# Side-chain swaps in a minibinder against pyrrolidone-carboxylate peptidase

The binder covers a mostly helical surface of pyrrolidone-carboxylate peptidase from Bacteriovoracaceae. One target helix presents a tryptophan, an asparagine and several aliphatic side chains. Beside it lie a loop carrying proline and histidine, and a second helix with acidic residues.

Target sequence: MAKKILITGFLPFDQDPTNPSGDWVNWMVAKSMPHQTKERILRGIVLPVTFQGAFPALKKVCDEFCPDIIVMTGLAKNRKELTVERIGINWVDARIPDNDGVQILSSKIDSEGPDGLFTTVPVEKILDLAKASNTPMKLSTSAGEYVCNDLLYKTLCYTLDKKTSATFIHIPGSDNYDGIYLALESIVNGL

Starting design, a 64-residue minibinder: MKEFIKNFREYVRSNTDDKDKQKYLFEILDSMIEMYKTGMGGFTEQTFLNIGRALKRRAEKLLQ

This is the structural model for those sequences.
């Protein structure tokens, strides 16, 4: 049976005209649409930067596609290199509104849920794949308290009773994303 | 965007006679055009131009 991989990125936010995570997903989709194989099937989705829209859009695709692996990506402008997230935390504290004008202050994402959930694609494997492609990558233990962590936590909750594994990779701010895009492609291909 | 499409097709045709390589690259370009036409993934003209660099780089590597 074919391995099904879902990749996600985000639409632009905070006055930026572009988001490299969304651009990367769109490139991967454009490249893969005419060239899918019987061994691996790739789908991608570019998500809204909204607390109310991001996870429902991801869930809809997951319910239809039933992926084996979910690779989420987002922009972390202030980071200097690719980072793979170890954990999604059950907390939101948005310093600014999302793209729908929603601002959630200090509260749990799920009042009944655990305080944190570990990502389920082995982080060591992702770090090894980055090293094999000569790409700097570090482990991160905080995906933040905004839309990216909210998505990560909800996705980890969703996958708890499924065979699906999930990870989140933050893309740093950069003037040139060409190398980062190749590195992300190599990581996905190695999973 | 229209100028990128024209220039890219000319580049590929000028740099290989291999019909399989041409088909591979032109199919990716056609996917990008379709994604733009349908607005898939928030696909704008700027998105097209941004990822057009990735397509050109792939072509340069393939056609070496």

The binder meets this surface with helix 2, helix 3 and the loop between them. Each variant makes one swap in the running best and is ranked against it. All structures and changes in binding here come from prediction, not measurement.

## 1. Ile51His

Ile51, on binder helix 3, rests against target Asp23, Asn26 and Trp27. With histidine there, the variant ranks far worse. The binder adopts a different pose, in which His51 touches target Leu11, Pro48 and Asn99 and hydrogen-bonds to Asn99 and the Val49 backbone. A polar ring probably fits the original site poorly, so the starting design stays.

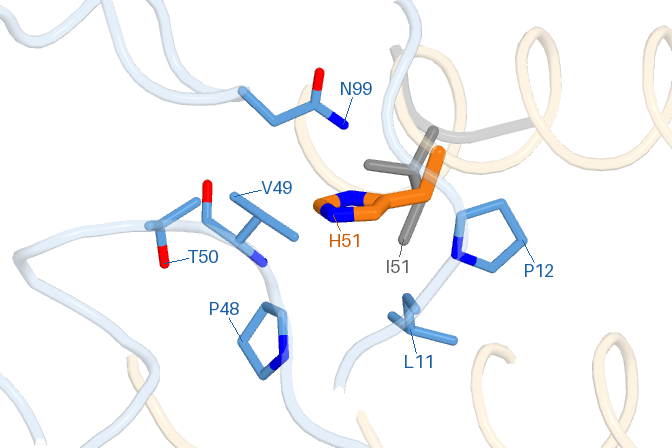
Ile51His with the old binder laid onto the new pose: old side chain gray, new one orange, and target Leu11, Pro48, Val49, Asn99 and their neighbors blue. Each close-up shows one of several predicted models, with close polar atoms joined by dashes; the text counts only contacts that most of the models share.

## 2. Phe43Met

In the binder's connecting loop, Phe43 touches target Asn26. Swapping it for methionine gives a variant that ranks far better. Met43 touches the same residue, so contacts alone do not explain the gain, though a flexible nonpolar chain may settle more easily than a rigid ring. This variant becomes the running best, and Met43 is carried forward.

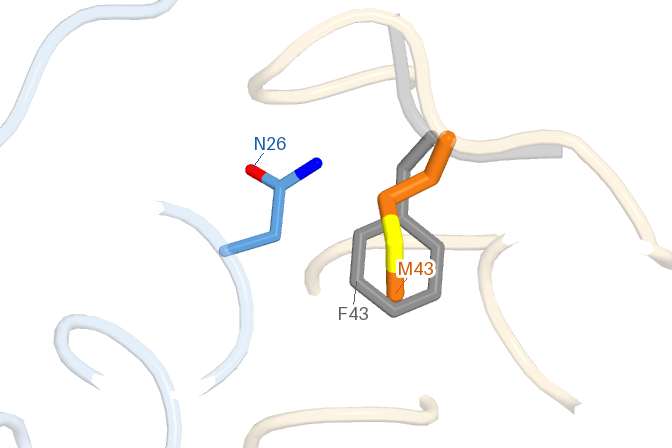
Phe43Met beside target Asn26.

## 3. Glu27Lys

This swap reverses the charge of Glu27, which sits on binder helix 2 against target Pro34. The variant ranks far lower, and its position on the target is uncertain. A positive charge may be unwelcome near this target loop, although a contact with proline does not explain why.

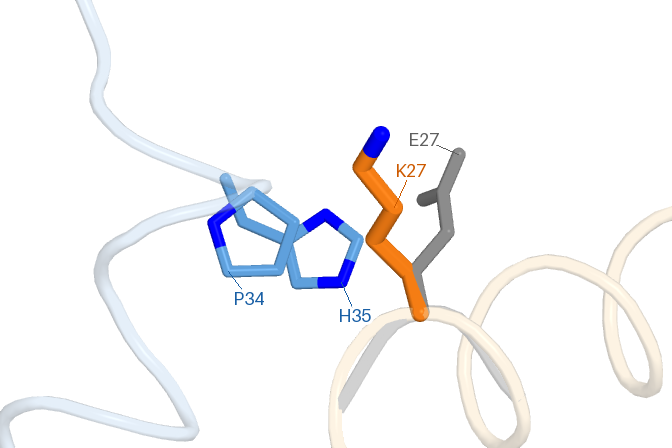
Glu27Lys laid onto the earlier pose, near target Pro34 and His35.

## 4. Arg57Glu

In the running best, Arg57 on binder helix 3 forms a salt bridge with target Asp178. Glutamate in its place ranks far worse. No reliable pose emerges, plausibly because an attractive pair of charges gives way to two carboxylates that repel each other.

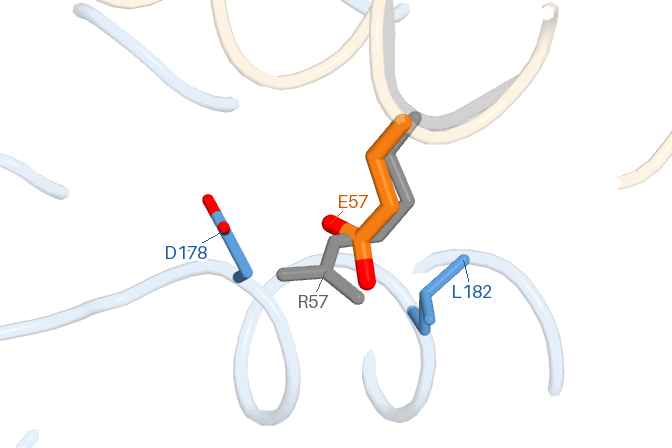
Arg57Glu overlaid on the earlier pose, with target Asp178 and Leu182.

## 5. Met35Arg

Met35 reaches from binder helix 2 across target Asn26, Val29, Ala30 and Met33. The arginine variant ranks much lower and cannot be placed with confidence. Arginine has the length to span this largely nonpolar patch, but burying its charged tip there is probably costly.

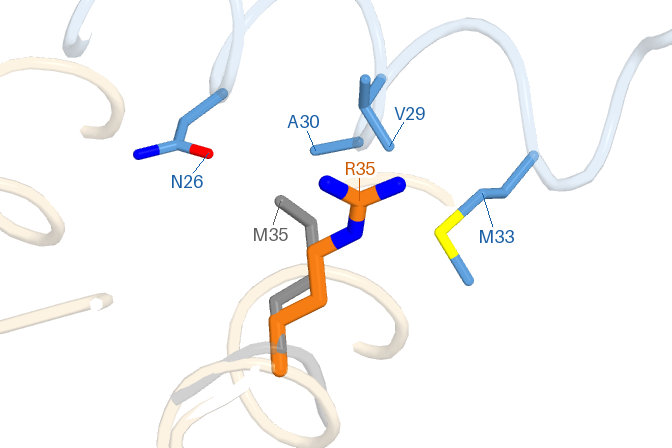
Met35Arg laid onto the earlier pose, facing target Asn26, Val29, Ala30 and Met33.

## 6. Met35Val

Valine now replaces binder Met35 over the same patch, from target Asn26 to Met33. The result ranks far worse, with no dependable binding arrangement. Valine is nonpolar but short and branched near the backbone, which suggests that the position needs reach as well as hydrophobicity.

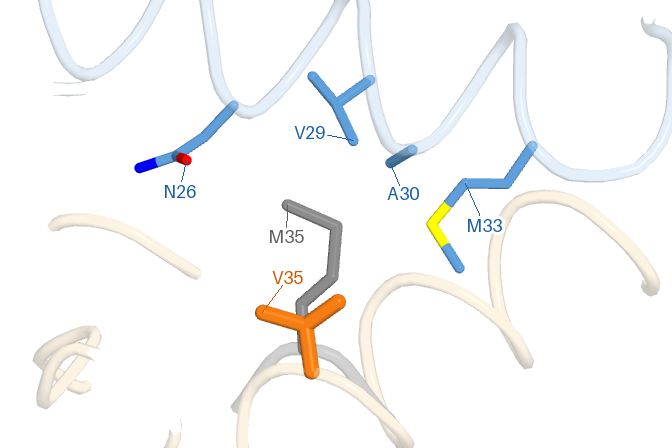
Met35Val in the earlier pose, with target Asn26, Val29, Ala30 and Met33.

## 7. Met43Ala

Binder Met43, the loop residue lying against target Asn26, is trimmed to alanine. This variant ranks far below the running best, and its pose is unresolved. A lone methyl group probably cannot fill the space that methionine occupies.

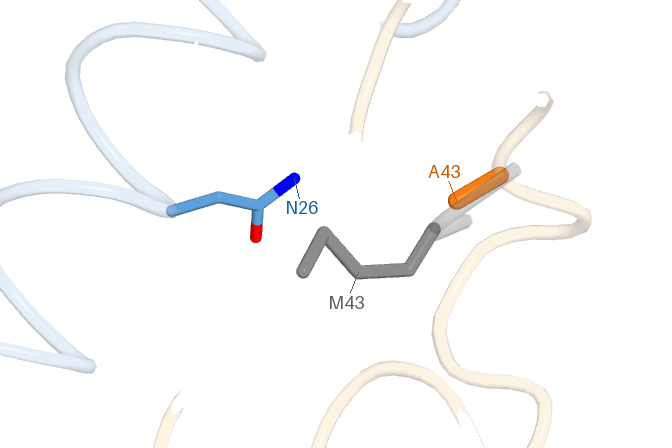
Met43Ala superimposed on the earlier pose, beside target Asn26.

## 8. Ile51Leu

Binder Ile51, in contact with target Asp23, Asn26 and Trp27, becomes its isomer leucine. The design ranks far lower. Leu51 keeps all three partners, so the contacts offer no explanation. Taken with the histidine variant, this suggests a site sensitive to exact shape, down to where the side chain branches.

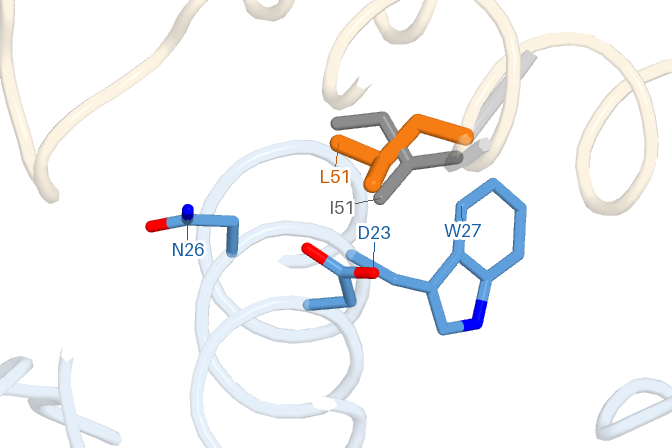
Ile51Leu against target Asp23, Asn26 and Trp27.

## 9. Met43Lys

Lysine, another long unbranched residue, takes the place of binder Met43 next to target Asn26. It ranks much worse, and the prediction settles on no trustworthy pose. Length and flexibility seem insufficient, perhaps because a charged amine needs more water than this spot allows.

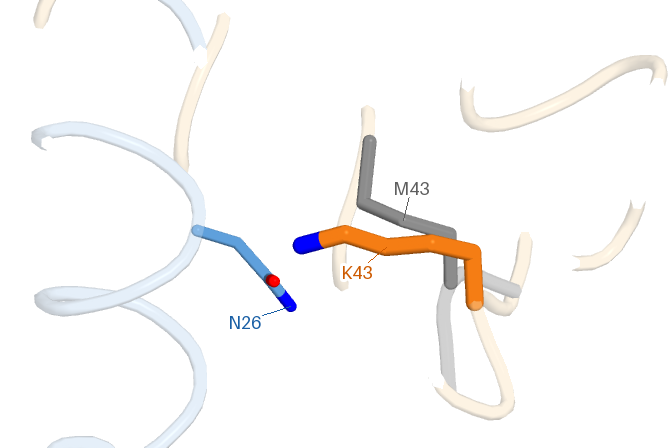
Met43Lys laid onto the earlier pose, next to target Asn26.

## 10. Met43Tyr

This swap puts a hydroxyl-bearing ring where binder Met43 meets target Asn26. The variant ranks far lower. Tyr43 still touches Asn26, but the backbone hydrogen bond from binder Gly41 to that residue disappears. Phenylalanine allows this bond in the starting design, so tyrosine's extra hydroxyl may displace the loop.

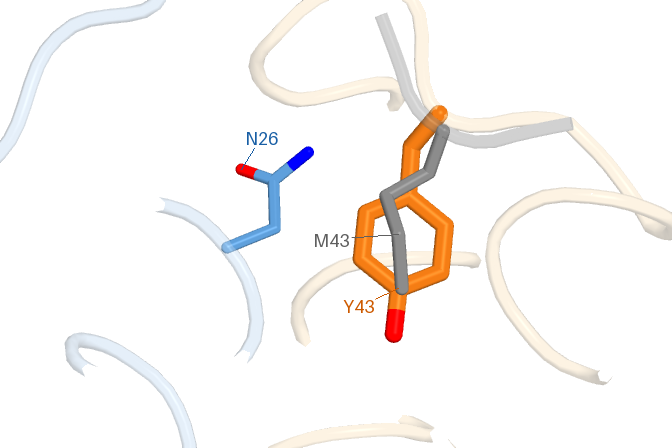
Met43Tyr alongside target Asn26.

## 11. Ile28Met

On binder helix 2, Ile28 contacts target Trp27, Ala30, Lys31 and His35. Methionine here ranks far worse. Met28 retains Trp27 and Lys31 but loses Ala30 and His35, while binder Asn50 gains a hydrogen bond to target Thr18. Isoleucine's compact branch probably fills this space better, and the new bond apparently does not compensate.

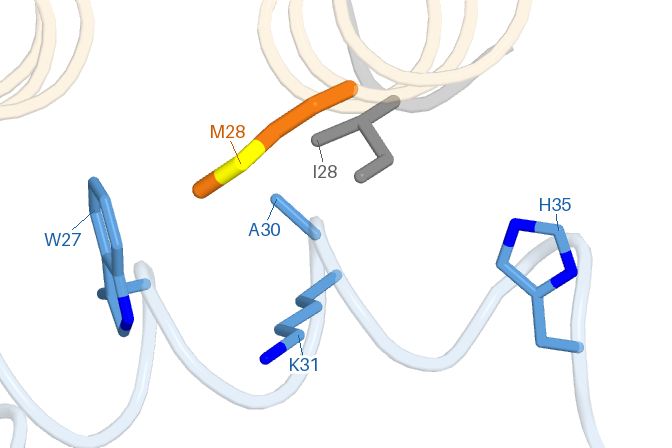
Ile28Met among target Trp27, Ala30, Lys31 and His35.

## 12. Arg57His

Histidine replaces binder Arg57, the salt-bridge partner of target Asp178. The variant ranks about the same, and the running best keeps arginine. His57 lacks the salt bridge but touches target Asp178 and Leu182, and binder Asn50 gains a hydrogen bond to target Thr18. These contacts may offset the loss. The bridge thus appears replaceable, making repulsion a likelier cause of the glutamate result.

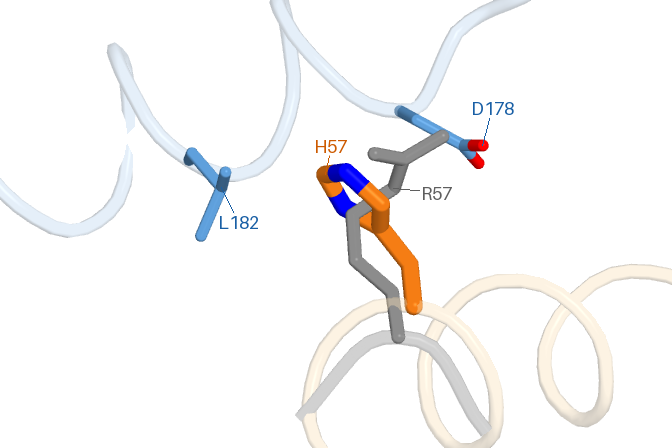
Arg57His near target Asp178 and Leu182.

## 13. Met35Lys

Binder Met35, which covers target Asn26, Val29, Ala30 and Met33, is swapped for lysine. The design ranks much lower and has no well-defined placement. Lysine resembles methionine in shape, so, as with arginine, charge on a nonpolar patch is the likely problem.

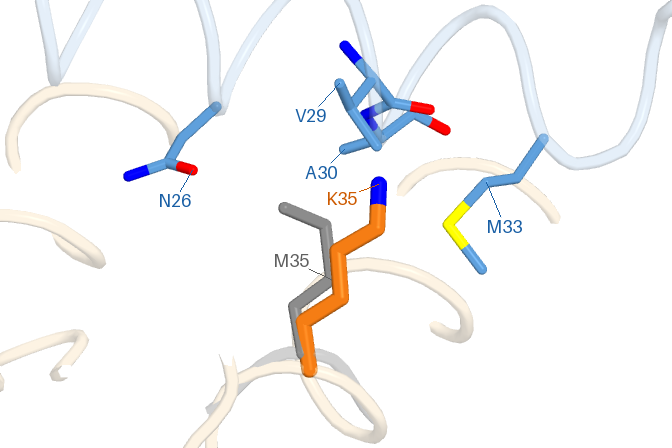
Met35Lys overlaid on the earlier pose, with target Asn26, Val29, Ala30 and Met33.

## 14. Arg58Gly

Arg58, on binder helix 3, lies against target Trp27 and the like-charged Lys31 and forms a salt bridge with target Glu185. With glycine, the variant ranks far worse, and its pose is uncertain. Removing the side chain should relieve any repulsion from Lys31, but the lost packing and salt bridge probably matter more. Glycine may also loosen the helix.

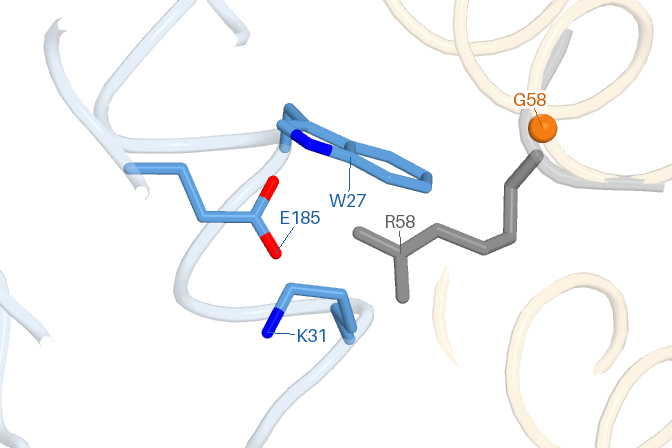
Arg58Gly laid onto the earlier pose, with target Trp27, Lys31 and Glu185.

## 15. Tyr24Gln

Tyr24 on binder helix 2 leans on target His35. Changing it to glutamine leaves the variant ranking far lower, without a reliably placed binder. A flexible amide probably cannot offer histidine the broad, flat surface that an aromatic ring does.

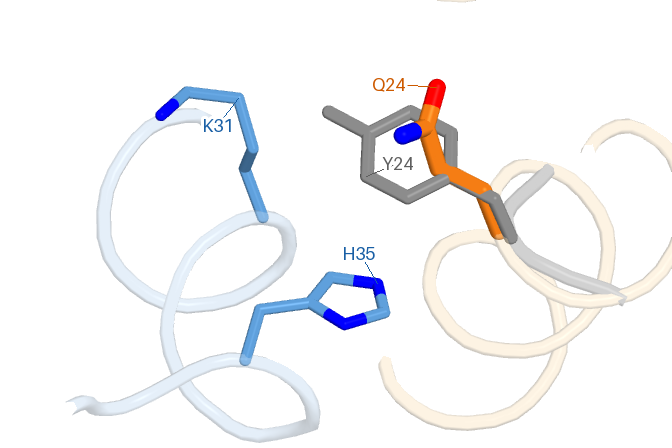
Tyr24Gln superimposed on the earlier pose, near target Lys31 and His35.

## 16. Ala54Val

Ala54, on binder helix 3, touches target Trp27. The valine variant ranks better and becomes the running best. Val54 keeps the Trp27 contact and also reaches target Tyr181, so its added methyl groups probably fill spare room between the two aromatic residues.

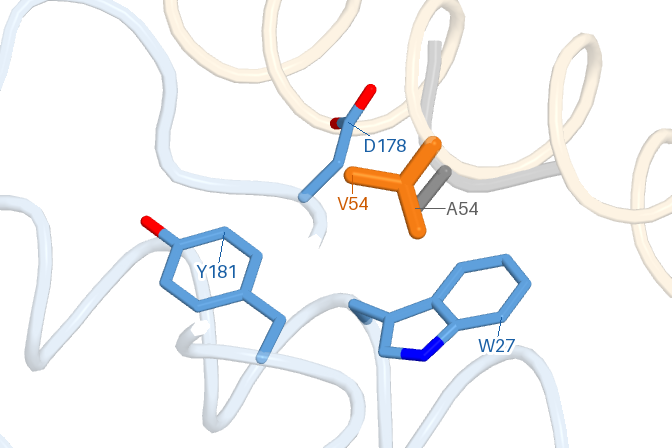
Ala54Val with target Trp27, Asp178 and Tyr181.

## The best design

The best design overall carries Phe43Met and Ala54Val. It ranks far better than the starting design, and its interface is predicted with confidence.

Final sequence: MKEFIKNFREYVRSNTDDKDKQKYLFEILDSMIEMYKTGMGGMTEQTFLNIGRVLKRRAEKLLQ

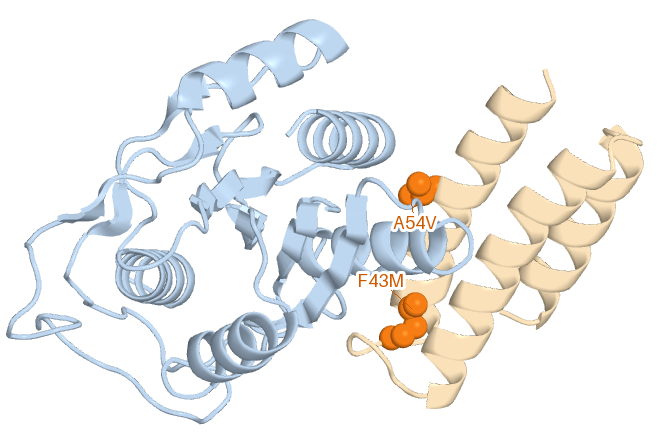
The whole final complex, with the target pale blue, the binder pale orange, and binder Met43 and Val54 as orange spheres.

## What this target wants from a binder

The predictions favor closely fitted nonpolar side chains along the target helix bearing Asn26 and Trp27. On the binder, that means isoleucine at 28 and 51, methionine at 35 and 43, and valine over alanine at 54. Binder Leu55 also touches Trp27, while Gly41 and Asn50 supply hydrogen bonds, though no swap tests these three positions.

Around this core, the predictions favor binder Tyr24 and Glu27 by the target's Pro34 and His35 loop, and binder Arg58 reaching target Glu185. Binder position 57 accepts arginine or histidine opposite target Asp178.

The binder changes to avoid are positive or short side chains at 35 and 43, aromatic rings at 43, charge reversal at 27 or 57, and loss of the ring at 24 or the side chain at 58. Even conservative swaps at 28 and 51 rank far lower, so shape appears to matter as much as hydrophobicity for predicted binding.